Side-chain swaps in a minibinder against a Parcubacteria reverse transcriptase-like protein

Target, a reverse transcriptase-like protein from the Parcubacteria group: MKRVEIFTRGLSKGNPGPAAIAAHITDETGAVMYELSEAIGNATDTYAEYFAVIKALQAAQELFPDQSDIIVELRLTDQSVKMQLNNEEVITNPGLVPFFIEIHNLRVAHFPRLIITHVRRKRNVAVDHLVNTLLDV

Starting binder, 66 residues: DLEDEAEFYYFKLKNLFESIKYLIKLLKFTKNKEYRKQAKKQLKKYIKQFKKNFKKFIKLLKEMEQ

Here is the predicted structure of the unmutated complex.
Amino acid sequence: MKRVEIFTRGLSKGNPGPAAIAAHITDETGAVMYELSEAIGNATDTYAEYFAVIKALQAAQELFPDQSDIIVELRLTDQSVKMQLNNEEVITNPGLVPFFIEIHNLRVAHFPRLIITHVRRKRNVAVDHLVNTLLDV
Amino acid sequence: DLEDEAEFYYFKLKNLFESIKYLIKLLKFTKNKEYRKQAKKQLKKYIKQFKKNFKKFIKLLKEMEQ
Repeated sequence: MKRVEIFTRGLSKGNPGPAAIAAHITDETGAVMYELSEAIGNATDTYAEYFAVIKALQAAQELFPDQSDIIVELRLTDQSVKMQLNNEEVITNPGLVPFFIEIHNLRVAHFPRLIITHVRRKRNVAVDHLVNTLLDV
Repeated sequence: DLEDEAEFYYFKLKNLFESIKYLIKLLKFTKNKEYRKQAKKQLKKYIKQFKKNFKKFIKLLKEMEQ
């Protein structure tokens, strides 16, 4: 059974405003397998957080073509996004429905053993640094 | 390994059930016509996927008996 950690971050300047995403995928030894950072144009913080999750899971799909034997631990700092993706809270923003559906499609098709947890920002430093750099903050 | 593959489909079924429950809850809550349309379309897809994955799961359990 293979275990990987994914750290994601999405952030906008002004909420809404210029936004960026970042993700790190690490193996069970902590070695970085994949790094993403990308400016995404104008968005809200929550939009950016959802988009970061989508891009990270798409990257993980490419990295692990045999997904029957993988546990993915997704770490993010937005408590509401974590609760919404774990079915602990219902989204009320209509703009998030397509992103929510896409993430669940990825979960069902490729990552049935996906574990989503909230972590403090001090544990998410690498991806936080990447988005801050892209947004010049 | 047949057991690992069967567990993969078990977790798929579990996630499909949770997604179906969530979409039903969303349909009771949101009045936005476009998102209701998307949710109904996706709900039909998840129910179809549940049937397909359930058949595969049962087949794997029978193979494990051999």

The site ran from the target's Val90 and Ile91 loop, along a helical face bearing Val97, Ile101, His104, Asn105 and Val108, to loops carrying Pro112, Arg113, Ser68 and Asp69. The binder's first helix spanned this surface, while its second met the stretch from target Pro94 to Asn105. Every structure and binding outcome described here was computed rather than measured. Each step modified the incumbent, the best design so far, and only improvements were carried forward.

In step 1, the p.Thr30Ile/p.Tyr46Trp substitution enhanced predicted affinity and was kept. In the binder's loop, Ile30 reached target Val97, where threonine had lacked a steady partner. On the second helix, Trp46 preserved tyrosine's hydrogen bond to target Asn105 and also lay against Ile101 and His104. Either swap may have helped by burying more nonpolar surface.

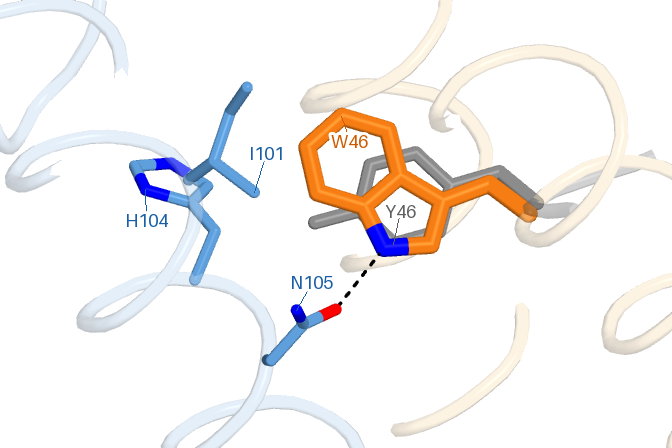
The p.Tyr46Trp swap, with the old side chain gray, the new one orange, and target Ile101, His104 and Asn105 blue. In every panel, a dashed line is a polar contact in that particular model; only those that persist from model to model count as bonds in the text.

When p.Phe8Leu was applied in step 2, modelled binding persisted about unchanged. Leucine on the first helix covered target Ser68 and Pro112 as phenylalanine had, suggesting that an aromatic ring was unnecessary there.

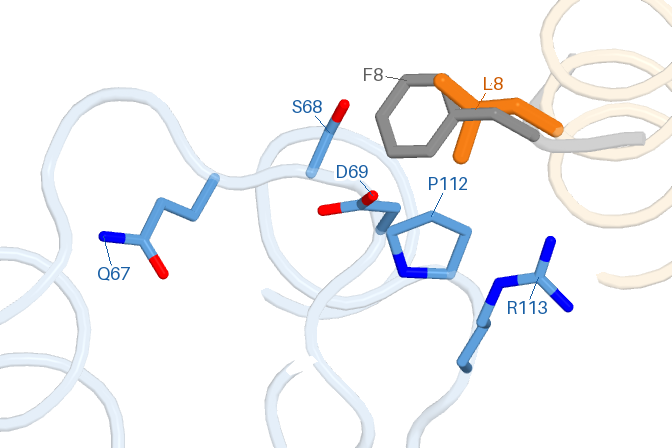
The p.Phe8Leu swap beside target Ser68 and Pro112.

With p.Asn15Ala in place in step 3, the binder was expected to bind better, and it became the incumbent. This first-helix position gave up a hydrogen bond to the target's Pro112 backbone, stayed against Arg107 and gained Val108. A small, helix-favoring side chain probably suited this close approach.

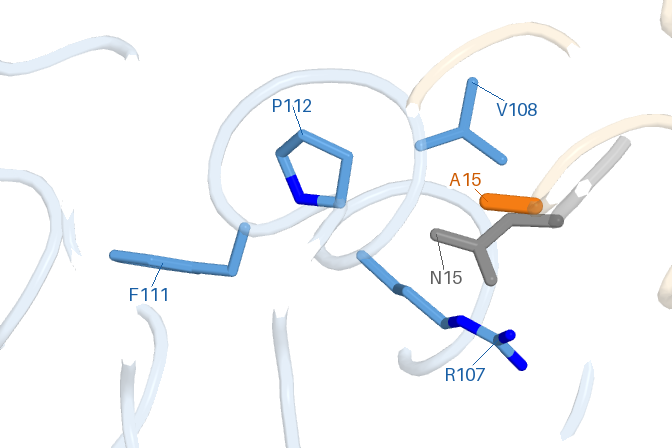
The p.Asn15Ala swap beside target Arg107, Val108 and Pro112.

Following p.Phe11His/p.Gln42Ala in step 4, the target was predicted to be bound about as well as by the incumbent. His11 retained contact with target Pro112 and Arg113 and added a hydrogen bond to the latter. On the second helix, Ala42 still touched target Ile101 but lost glutamine's bond to Asn105. The effects may have been small or may have cancelled.

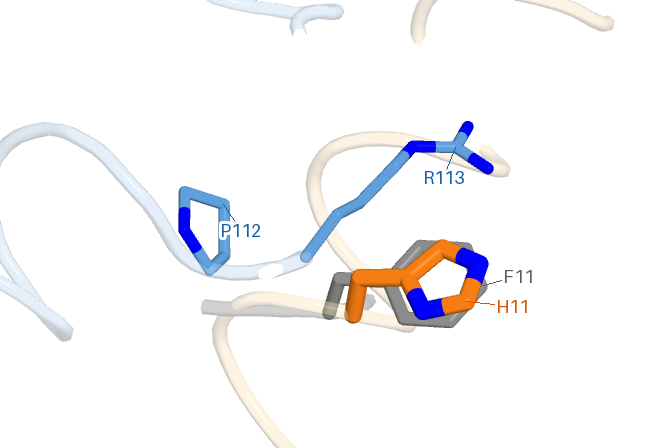
The p.Phe11His swap beside target Pro112 and Arg113.

In step 5, the p.Phe11Ala/p.Gln38Glu substitution was roughly neutral for computed affinity. Ala11 reached target Pro112 but no longer Arg113, and Glu38 on the second helix lost glutamine's contact with target Pro98. Neither contact appeared essential.

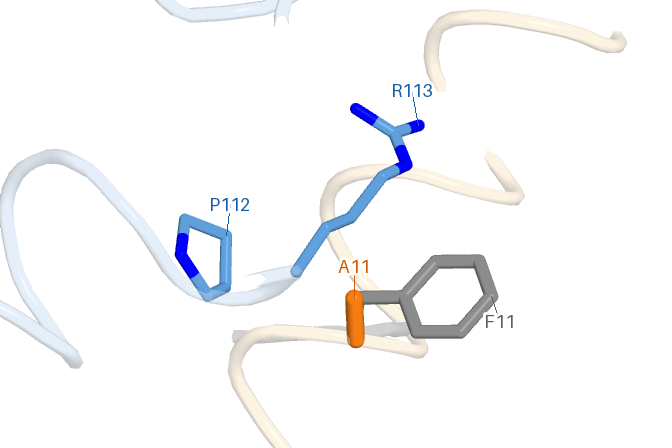
The p.Phe11Ala swap beside target Pro112 and Arg113.

When p.Gln42Ile was applied in step 6, predicted binding weakened. Isoleucine stayed against target Ile101 but could not hydrogen-bond to Asn105. Alanine had lost the same bond in step 4 without a net penalty, so isoleucine's branched shape may also have mattered.

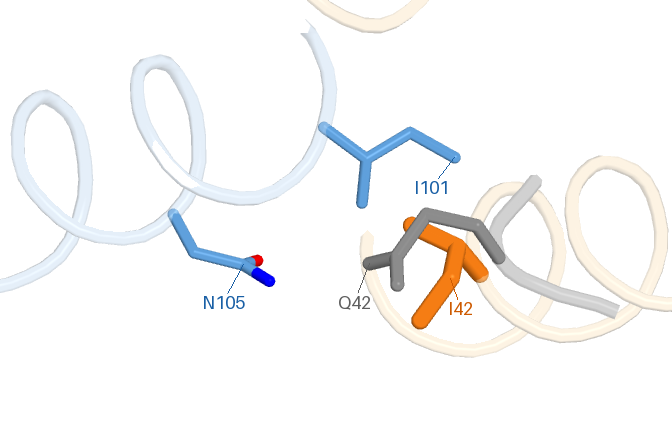
The p.Gln42Ile swap beside target Ile101 and Asn105.

With p.Phe29His/p.Ala39Asp in place in step 7, the binder was expected to bind far worse. Phe29 had rested on target Val90, and Ala39 had grazed target Ile101. The variant could not be placed reliably, leaving its contacts unknown. Burying aspartate's charge near a hydrophobic residue was one plausible cost, and the greater polarity of His29 another.

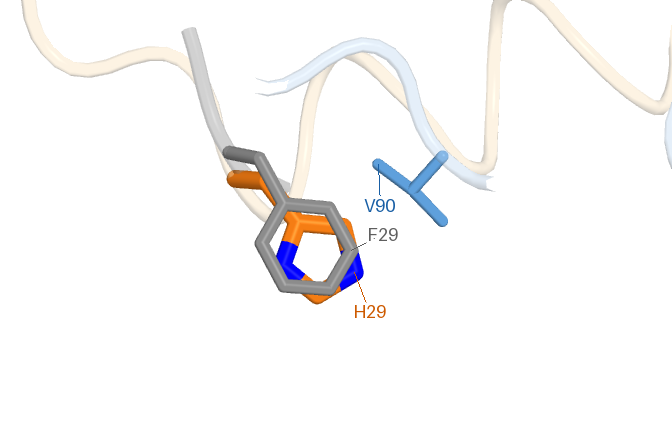
The p.Phe29His swap with target Val90.

Following p.Lys12Tyr/p.Phe29Trp in step 8, predicted binding was far worse than the incumbent's. Tyr12 met target Val108 as lysine had, while Trp29, late in the first helix, spread from target Val90 onto Ile91, Thr92 and Pro94. These broader contacts did not explain the decline.

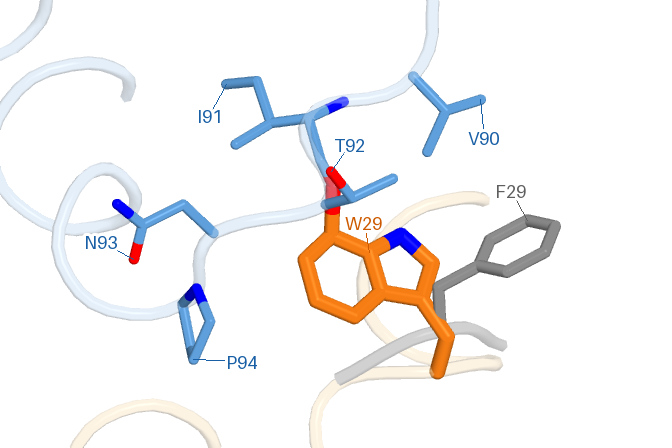
The p.Phe29Trp swap beside target Val90 through Pro94.

In step 9, the p.Phe8Leu/p.Ala15Arg substitution reduced predicted affinity. Leu8 held target Ser68 but lost Pro112. Arg15 exchanged alanine's nonpolar contacts for hydrogen bonds to the target backbone at Pro112 and Leu114, bringing its positive charge near target Arg107. Since Leu8 had been tolerated earlier, repulsion or crowding by arginine seemed the likelier cause.

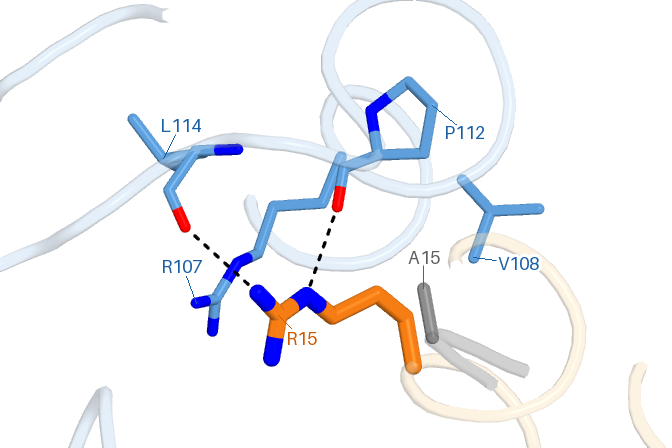
The p.Ala15Arg swap beside target Arg107, Pro112 and Leu114.

When p.Tyr35Phe was applied in step 10, modelled binding held about steady. Either ring on the second helix lay over target Pro94, Gly95 and Pro98, so the hydroxyl appeared dispensable.

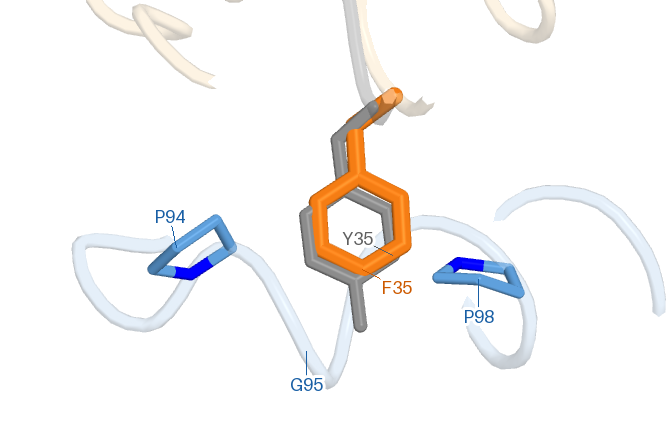
The p.Tyr35Phe swap beside target Pro94, Gly95 and Pro98.

With p.Leu16Ala in place in step 11, the binder was predicted to bind worse. Ala16 still touched target Val108, but binder Lys12 shifted from that valine to target Pro112. The larger leucine presumably buried Val108 more fully or better supported the binder's fold.

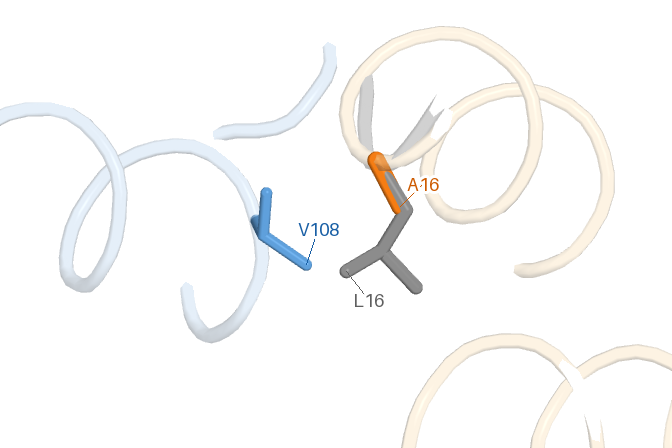
The p.Leu16Ala swap beside target Val108.

Following p.Tyr22Thr in step 12, computed binding roughly matched the incumbent's. Tyrosine, on the first helix, had hydrogen-bonded to the target backbone at Glu89 and Ile91. Threonine stayed against target Asn87 and Phe100 and bonded to Asn87 instead, which may have compensated.

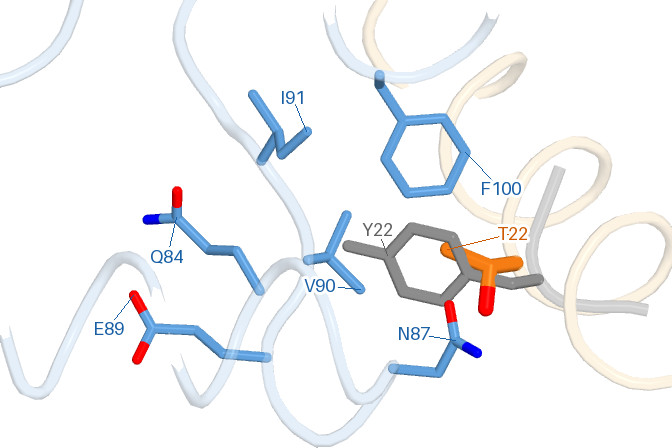
The p.Tyr22Thr swap beside target Asn87, Glu89, Ile91 and Phe100.

In step 13, the p.Asp4Asn/p.Ser19Gly substitution greatly enhanced predicted affinity and gave a new incumbent. Early in the first helix, Asp4 had lacked a steady partner, whereas Asn4 hydrogen-bonded to the target's Ser68 backbone and, through both side chain and backbone, to Arg113. Unlike aspartate, an amide can donate hydrogen bonds and brings no negative charge toward target Asp69. Gly19 only brushed target Asn87 and His104, where serine had rested against His104, and perhaps let the helix settle closer. Binder Lys12 also gained bonds to the target backbone at Val108 and Ala109. Neither swap was tested alone.

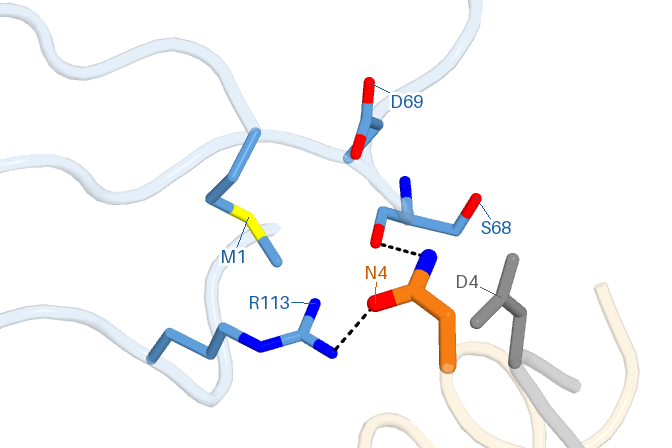
The p.Asp4Asn swap beside target Ser68, Asp69 and Arg113.

When p.Asn4Glu/p.Gln42Met was applied in step 14, modelled binding weakened. Glu4 lost asparagine's hydrogen bonds and placed a negative charge near target Asp69. Met42 kept target Ile101 but not the bond to Asn105, and binder Lys12 lost its bonds to the target backbone. Either swap could have been responsible.

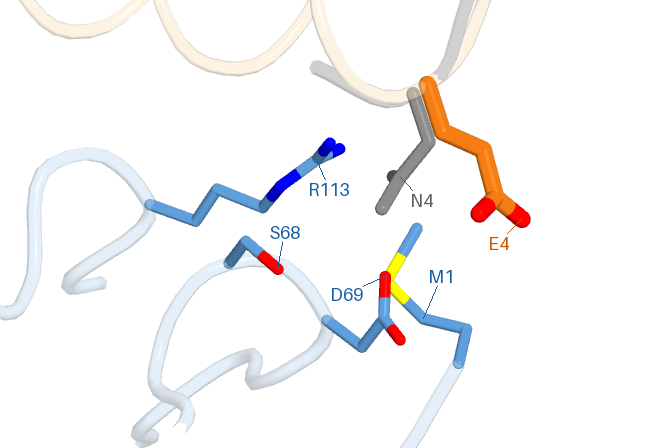
The p.Asn4Glu swap beside target Ser68, Asp69 and Arg113.

With p.Asp1Ser/p.Leu26Val in place in step 15, the binder was expected to bind about the same. Its first residue had no lasting target contact in either form. The shorter Val26 only skimmed target Val90, Ile91 and Val97, so leucine's closer fit to Val90 and Ile91 seemed expendable.

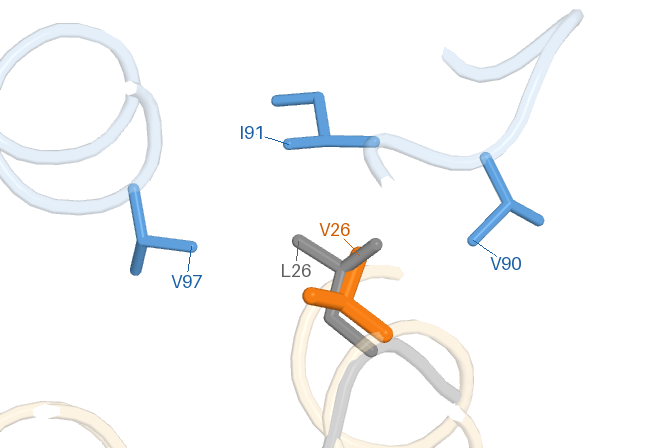
The p.Leu26Val swap beside target Val90, Ile91 and Val97.

Following p.Phe8Trp/p.Lys25Arg in step 16, predicted binding was comparable to the incumbent's. Trp8 added target Gln67 and His110 but left Arg113, while Arg25 leaned on target Val90 as lysine had. Binder Asn4 and Lys12 lost their bonds to the target backbone, possibly offsetting the larger ring's reach.

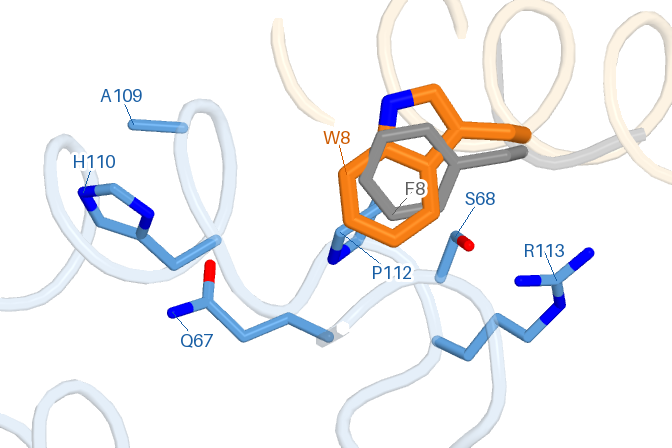
The p.Phe8Trp swap beside target Gln67, Ser68, His110 and Pro112.

In step 17, the p.Leu23Ile substitution was essentially neutral for computed affinity. Leucine on the first helix had grazed target Val97 and Ile101, and isoleucine sat more firmly against Ile101 without evident benefit.

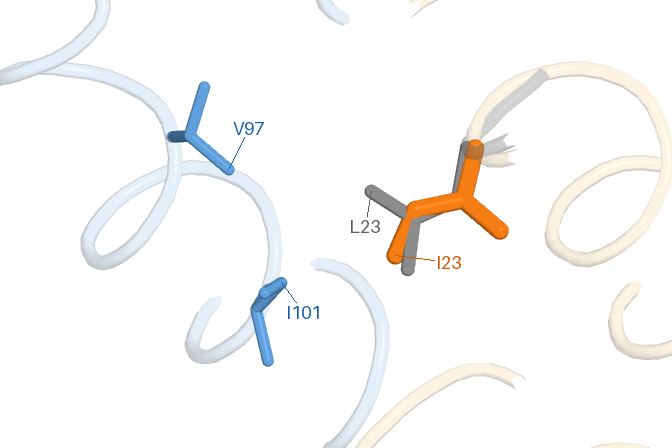
The p.Leu23Ile swap beside target Val97 and Ile101.

When p.Phe8Trp/p.Glu18Asn was applied in step 18, modelled binding changed little. Trp8 again added target Gln67 and His110, this time retaining Arg113, and binder Lys12 again lost its bonds to the target backbone. Asn18, like glutamate before it, scarcely reached target Asn87.

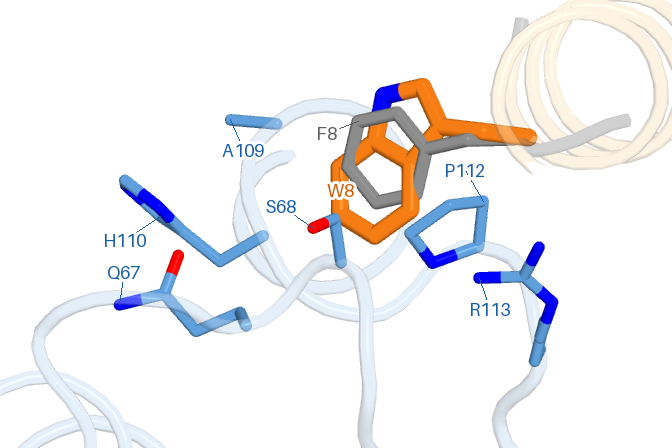
The p.Phe8Trp swap beside target Gln67, His110, Pro112 and Arg113.

With p.Lys12Leu/p.Ala15His in place in step 19, the binder was predicted to bind far worse. Leu12 touched target Val108 but could not reproduce lysine's hydrogen bonds. His15 gained contact with target Pro112 and a bond to its backbone, while binder Phe8 and Phe11 both parted from target Arg113. Loss of the lysine, added bulk at position 15, or both may have unsettled this end of the helix.

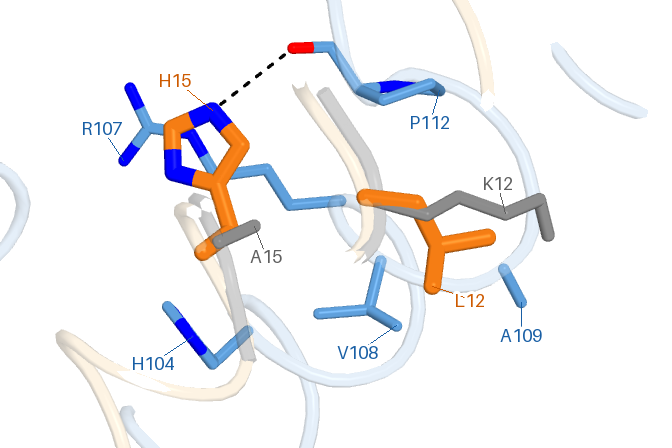
The p.Lys12Leu/p.Ala15His swaps beside target His104, Arg107, Val108, Ala109 and Pro112.

The best design was the incumbent from step 13, which carried p.Asp4Asn/p.Asn15Ala/p.Ser19Gly/p.Thr30Ile/p.Tyr46Trp and was predicted to bind far better than the starting binder.

Final binder: DLENEAEFYYFKLKALFEGIKYLIKLLKFIKNKEYRKQAKKQLKKWIKQFKKNFKKFIKLLKEMEQ

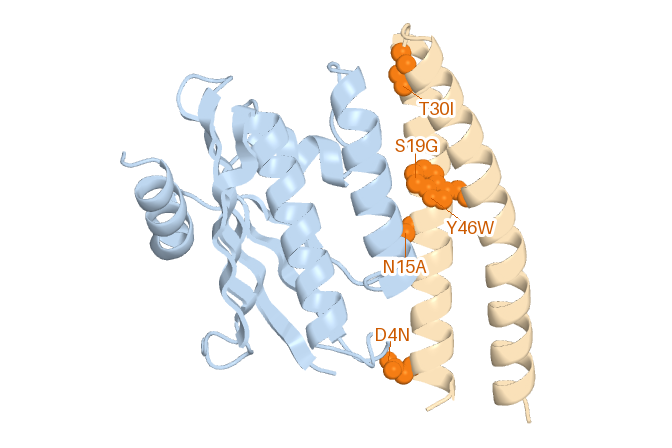
The final complex, with the target pale blue, the binder pale orange and side chains that differ from the start as orange spheres.

Overall, the predictions favored nonpolar cover over the target's hydrophobic ridge, with binder Leu16 on target Val108, Phe29 on Val90, an aromatic ring at binder position 35 over the prolines, and the jointly introduced Ile30 and Trp46 on target Val97 and Ile101. They also favored a small alanine at binder position 15, and a neutral amide at 4 together with glycine at 19. Binder Lys12 and Gln42 supplied hydrogen bonds, and no variant replacing either improved. Binder positions 8, 11, 22, 23 and 26 tolerated the alternatives tried.

The predictions disfavored shortening binder Leu16 to alanine or placing isoleucine at 42. On the less certain evidence of paired swaps, they also disfavored acidic residues at binder positions 4 and 39, bulky or positive ones at 15, and replacement of Lys12 or Phe29. Added contacts alone were a poor guide to predicted binding, and side-chain size and charge appeared to matter more.